User: How does this starting nanobody sit on its target, an HPt domain-containing protein from an unclassified Picosynechococcus?

Target: MFDDSRLAAEISLDDLMEIVSDDVEVLKDVLKSFLEDAPKLLQEMQNGLLSQDLETIERNAHTLKSNSRLFRAKIFAEQCQALEDNARQSNWSSVTVQVPKLCQNFQVIARVLTAKLEQL

Nanobody: QVQLQESGGGLVQPGGSLRLSCAASGSLSGIVVIGWYRQVPGKERELVATILSSGRTTFADSARGRFTISRGNAKNTVYLQMNNLKPEDTAVYYCWSLSFGGGAQLTWGQGTQVTVSS

Predicted complex (target, then binder):
Amino acid sequence: MFDDSRLAAEISLDDLMEIVSDDVEVLKDVLKSFLEDAPKLLQEMQNGLLSQDLETIERNAHTLKSNSRLFRAKIFAEQCQALEDNARQSNWSSVTVQVPKLCQNFQVIARVLTAKLEQL
Amino acid sequence: QVQLQESGGGLVQPGGSLRLSCAASGSLSGIVVIGWYRQVPGKERELVATILSSGRTTFADSARGRFTISRGNAKNTVYLQMNNLKPEDTAVYYCWSLSFGGGAQLTWGQGTQVTVSS
């Protein structure tokens, strides 16, 4: 059974809140921007599987890794790192498994962040 | 990637005005928020004003009513208009942005000195 609780438990807004000097309205807009942009990155990775575009998969995994660290999503970022590495090495057998799994795990991240956004 | 360049700092008398400029290069569609921090020597940086991609603006209490923030016509420049300046406004002012284009990027400009003294 995949451990959604571990993905969820590490999510924190503390770093981002420090970056925006405790401005809750700025924090909300940053969260909304991430929740809008991340699905687009994931969709482009899925399209990259169909078109055999490893460069897009690598680039988008790198971007999503970096963005997820703002929310202390360490486990998710490590999954992005592994996908980035396998895309760079042309390891298609891993990439074809990892992209769908990353999409599923992002649903957990998005649910947690959406709940936090609503409580602000 | 986003890069930021400030200008407009200087020496001004109490009660005077200055207009700071921050020129952003790179993809402006990736910028989520851009704004200004200031730092007095020996103190932590203070957020002064921001403008969000939505157009919403925010201000620190110390700046509210005296400062305004706006974007230029081409939307690649952000201005901080500082009116009725006080000696406690003396600081290095930094332009600052958070962008999601090409990865999370927190960018700081080089800073511009504002000195309010008679």

Model: It has no reliably predicted placement. Every structure and outcome here is computed, with nothing measured in an assay. Numbering runs sequentially along each chain, rather than by an antibody scheme. Substitutions are always in the binder, and each mutant is compared with the template, the best design so far.

User: Does G103I improve binding over the template?

Model: No, predicted binding declines. This CDR3 glycine gains a branched side chain, but neither version docks convincingly, so contacts cannot explain why.

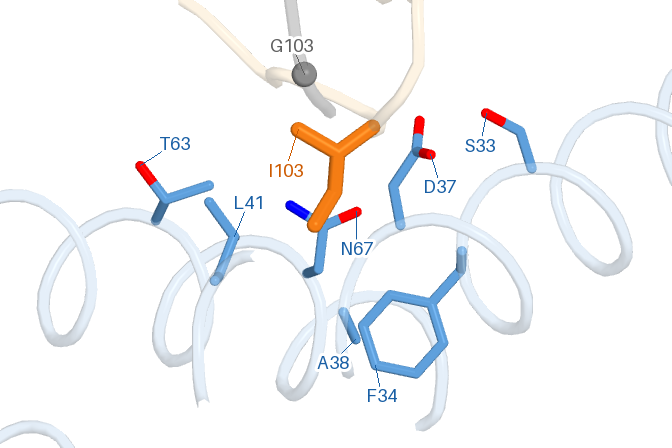
G103I near target F34, T63 and N67, with the old binder overlaid on the new pose, the old side chain gray, the new orange and target residues blue. Dashes in these pictures mark polar contacts in a single prediction; only those that persist from model to model count as bonds in the text.

User: Gain, loss or no change from V32D/A104S?

Model: A predicted loss. CDR1 gains a charge and CDR3 a hydroxyl, and the placement remains uncertain.

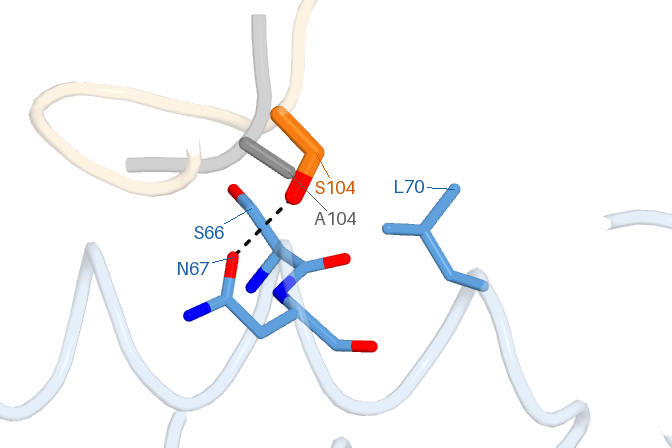
A104S with target S66, N67 and L70.

User: Is L52F/F100L a stronger binder than the template?

Model: Yes, stronger in the model, and it becomes the template. A definite pose emerges. F52 in CDR2 rests against target D29, while L100 in CDR3 packs against target F34 and N67 and hydrogen-bonds to N67 through its backbone. Either substitution could be responsible.

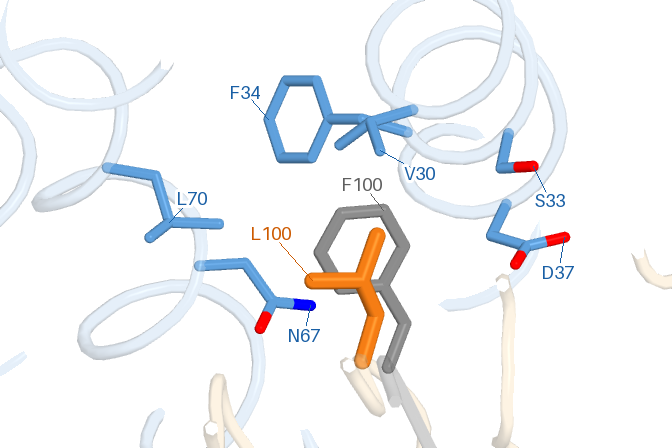
F100L with target S33, F34 and N67.

User: Does L106Q improve binding?

Model: Yes, predicted binding improves greatly, and it is carried forward. Both side chains at this CDR3 position contact target I19. Elsewhere, binder R56 gains a salt bridge to target E25 and contact with D29, while binder Y37 leaves target S21. Glutamine may suit a partly exposed site and let the binder settle differently.

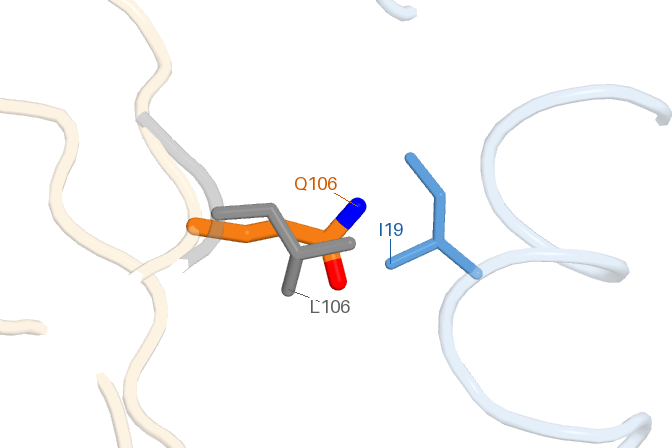
L106Q with target I19.

User: Gain, loss or no change from Q106K?

Model: A large predicted loss. Lysine only grazes target I19, framework Y37 loses its hydrogen bond to that residue's backbone, and binder T50 and R56 lose packing. A neutral amide seems to suit this hydrophobic neighbor better than a charge.

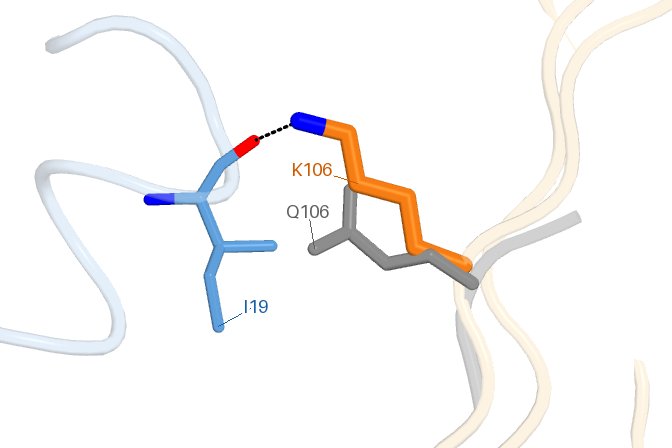
Q106K with target I19.

User: Is F52L stronger than the template?

Model: Yes, it is predicted to be stronger, so the original leucine returns to the template. It covers target V26 and D29 as phenylalanine does. Binder V33 now reaches V26 and S53 hydrogen-bonds to D29, although T50 and R56 give up contacts with those same residues. The smaller side chain may let its neighbors approach.

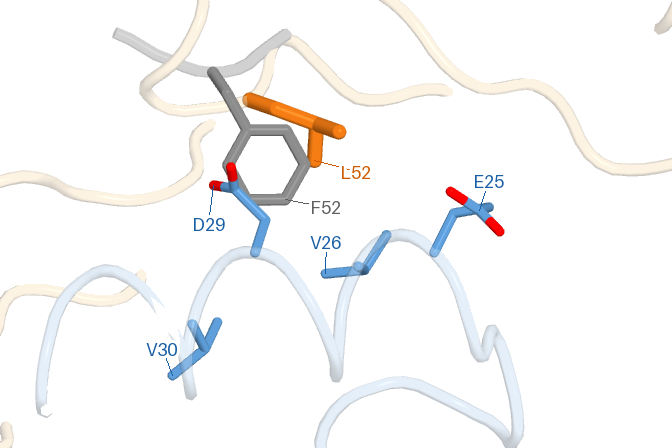
F52L with target V26 and D29.

User: Does T58M/Q106L improve binding?

Model: No, predicted binding declines sharply. In CDR2, methionine lies against target E25, which threonine only brushes, and leucine keeps the I19 contact. However, binder Y37 loses its bond to I19, and L100 leaves target S33. This fits the earlier preference for Q106, though T58M may contribute.

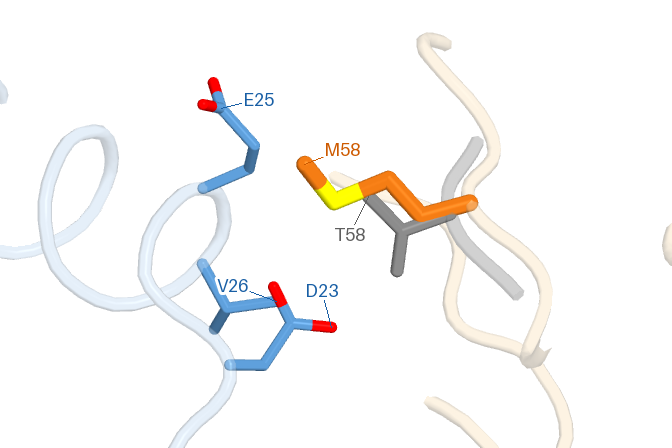
T58M with target D23, E25 and V26.

User: Gain, loss or no change from W96L?

Model: A large loss in the model. Tryptophan, at the base of CDR3, hardly reaches target I19 and V20, and leucine just skims I19. Binder S53, L100 and Q106 all lose contacts, despite gains at R56 and T58. The ring may support the binding loops.

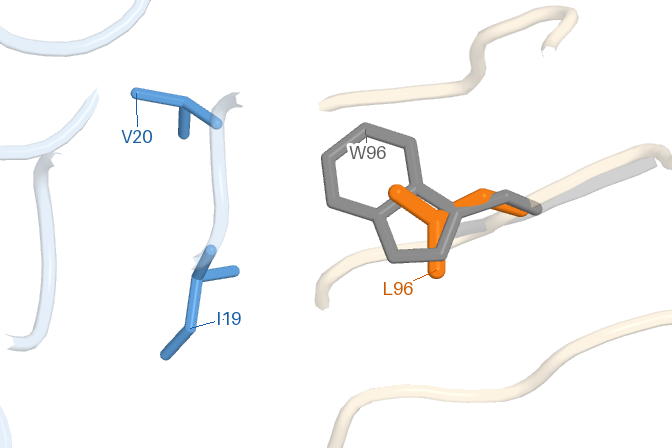
W96L with target I19 and V20.

User: Is S53I/G103P stronger than the template?

Model: No, it is predicted to be far weaker, with no dependable pose. Isoleucine lacks the hydroxyl that lets S53 in CDR2 hydrogen-bond to target D29 and S33. Proline stiffens CDR3 where glycine skirts target T63, S66 and N67. Either could unseat the binder.

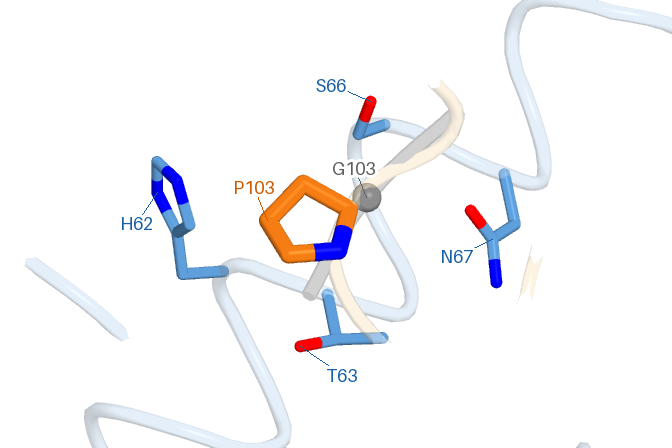
G103P with target T63, S66 and N67.

User: Does S54V/L98F improve binding?

Model: No, predicted binding falls steeply. In CDR3, phenylalanine extends leucine's contact with target V30 to L16, I19 and L70, while position 54 in CDR2 loses its faint touch on D29. Binder Y37 and S53 lose hydrogen bonds, and R56 bridges to target D29 but nears the like-charged K32. The wider hydrophobic contact apparently fails to compensate.

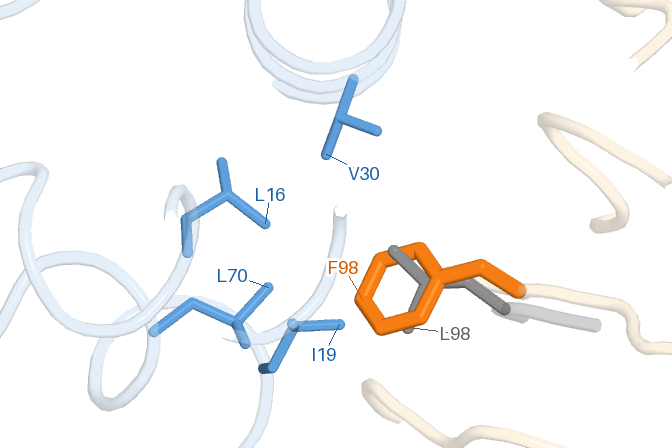
L98F with target L16, I19, V30 and L70.

User: Gain, loss or no change from G102F?

Model: A predicted loss. Like the CDR3 glycine, the ring scarcely meets target H62 and T63. Binder T50, R56 and T58 gain contacts, but S53 loses its bond to D29 and L100 leaves S33. The bulk may disturb the loop without burying much surface.

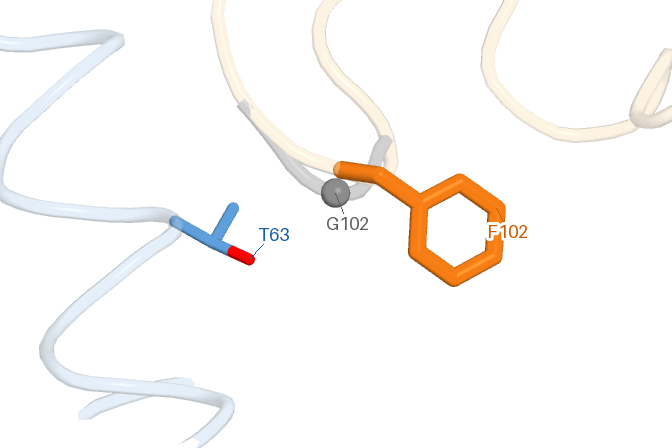
G102F with target T63.

User: Is S53H/A104Y stronger than the template?

Model: No, weaker by prediction. Tyrosine keeps alanine's backbone bonds to target S66 and N67 and its packing against L70, and also reaches I19. Histidine forfeits serine's bonds to D29 and S33, which may outweigh that addition, though the effects cannot be separated.

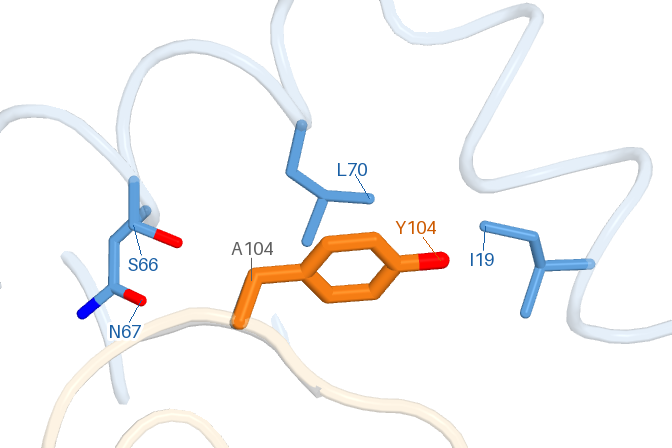
A104Y with target I19, S66, N67 and L70.

User: Does V32I/S53R improve binding?

Model: Yes, predicted binding improves, and both join the template. In CDR1, isoleucine adds target V30 to valine's contact with S33. Arginine trades serine's hydrogen bonds for packing against S33 and salt bridges to target E36 and D37, a natural match for a long, positive side chain. Binder T58 also settles against E25 and V26. Each substitution's share is unknown.

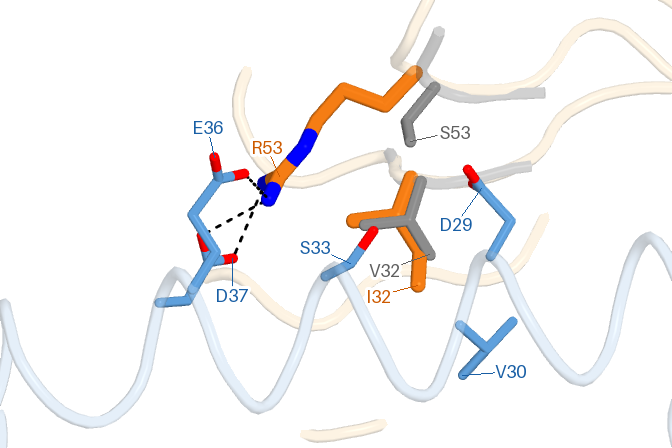
V32I/S53R with target V30, S33, E36 and D37.

User: Gain, loss or no change from L52N/W96I?

Model: A large predicted loss, and the placement becomes uncertain. Asparagine is a polar replacement for the leucine covering target V26 and D29, and isoleucine removes the tryptophan ring beside I19. W96L suggests that losing the ring is costly, but both may matter.

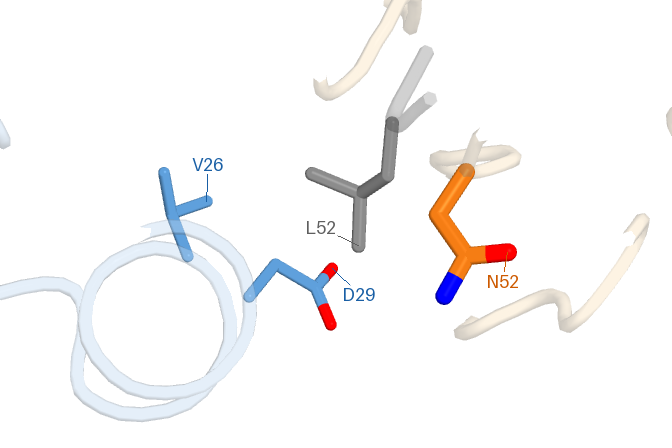
L52N with target V26 and D29.

User: Is R53Y/A104D stronger than the template?

Model: No, far weaker in the model. Neither new residue holds a lasting contact, so the salt bridges to target E36 and D37 vanish, along with the bonds to S66 and N67 and packing against L70 from position 104. Binder Q105 picks up S66, but V33 and L52 leave V26. Removing a positive charge and adding a negative one probably suits this acidic face poorly.

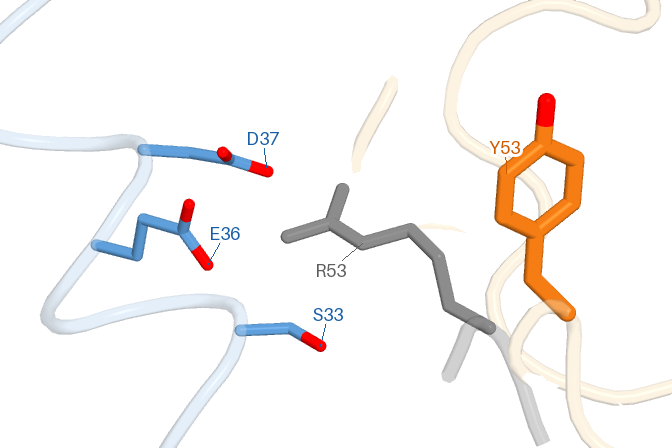
R53Y with target S33, E36 and D37.

User: Does A104I improve binding?

Model: No, predicted binding drops sharply. Isoleucine touches more of the target, packing against S33, F34 and N67 as well as L70, but its backbone bond to S66 disappears and the pose shifts. Binder Y37, R53 and T58 lose contacts. It may crowd the site that L100 occupies.

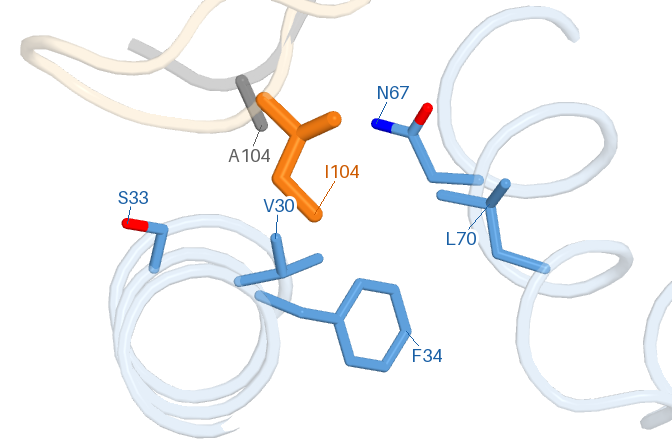
A104I with target S33, F34, N67 and L70, the old binder overlaid on the new pose.

User: Gain, loss or no change from R53N?

Model: A large predicted loss. Short, neutral asparagine keeps none of arginine's contacts with target S33, E36 and D37, and new contacts from binder T50, R56 and T58 do not compensate. This lone substitution suggests that arginine's reach and charge matter.

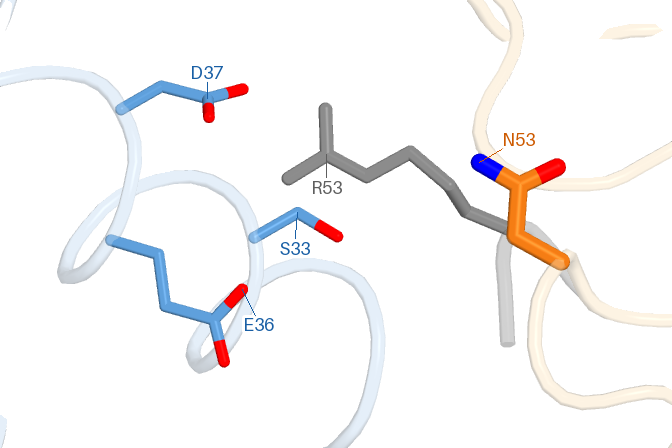
R53N with target S33, E36 and D37.

User: Is L100Y stronger than the template?

Model: No, it is predicted to be much weaker. Leucine nestles against target S33, F34 and N67, whereas tyrosine leaves no trustworthy pose. The designs with F100 also lack one, suggesting that an aromatic ring fits this site badly.

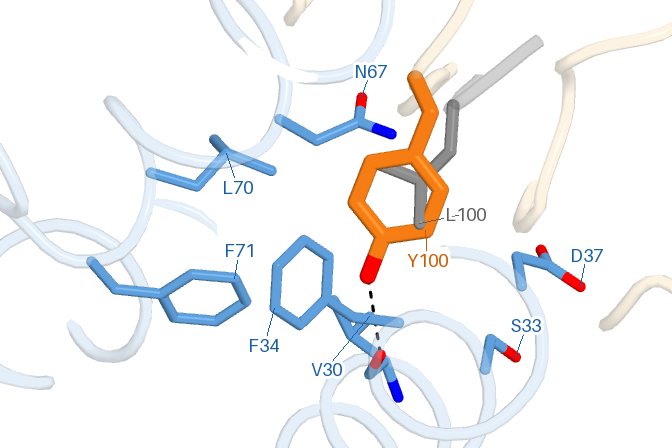
L100Y with target S33, F34 and N67.

User: Which design is best overall?

Model: The one carrying V32I/S53R/F100L/L106Q. Its predicted binding is far better than the starting design's, and its interface is confidently modelled.

Final sequence: QVQLQESGGGLVQPGGSLRLSCAASGSLSGIIVIGWYRQVPGKERELVATILRSGRTTFADSARGRFTISRGNAKNTVYLQMNNLKPEDTAVYYCWSLSLGGGAQQTWGQGTQVTVSS

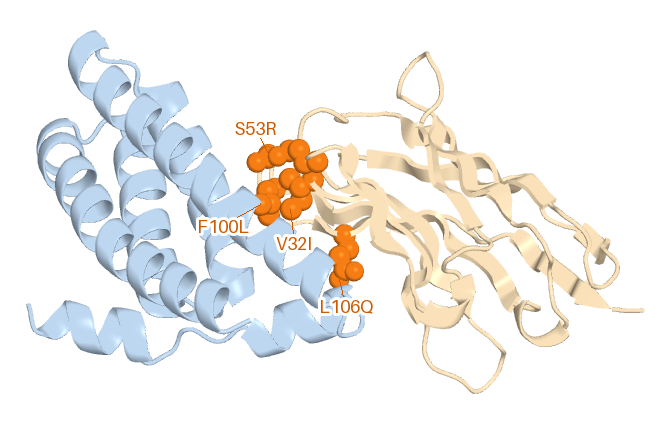
The final complex, with the target pale blue, the binder pale orange and side chains that differ from the start as orange spheres.

User: What does this target want from a binder?

Model: The predictions favor aliphatic side chains against its mostly helical face: binder L100 at target F34 and N67, I32 and L98 at V30, V33 and L52 at V26, and L47 at V20. The acidic residues suit arginine, with binder R53 bridging to E36 and D37, and R56 to E25.

They also favor a small A104, whose backbone bonds to target S66 and N67, and a neutral, polar Q106 beside I19. Framework Y37 supplies hydrogen bonds to target I19 and S21, and binder W96 seems worth keeping despite its slight contact.

The predictions argue against aromatics at 100, phenylalanine at 52, asparagine at 53, isoleucine at 104, lysine or leucine at 106, and bulk in place of G102 or G103. Extra contact at one position often comes with a worse prediction when it is accompanied by lost hydrogen bonds elsewhere.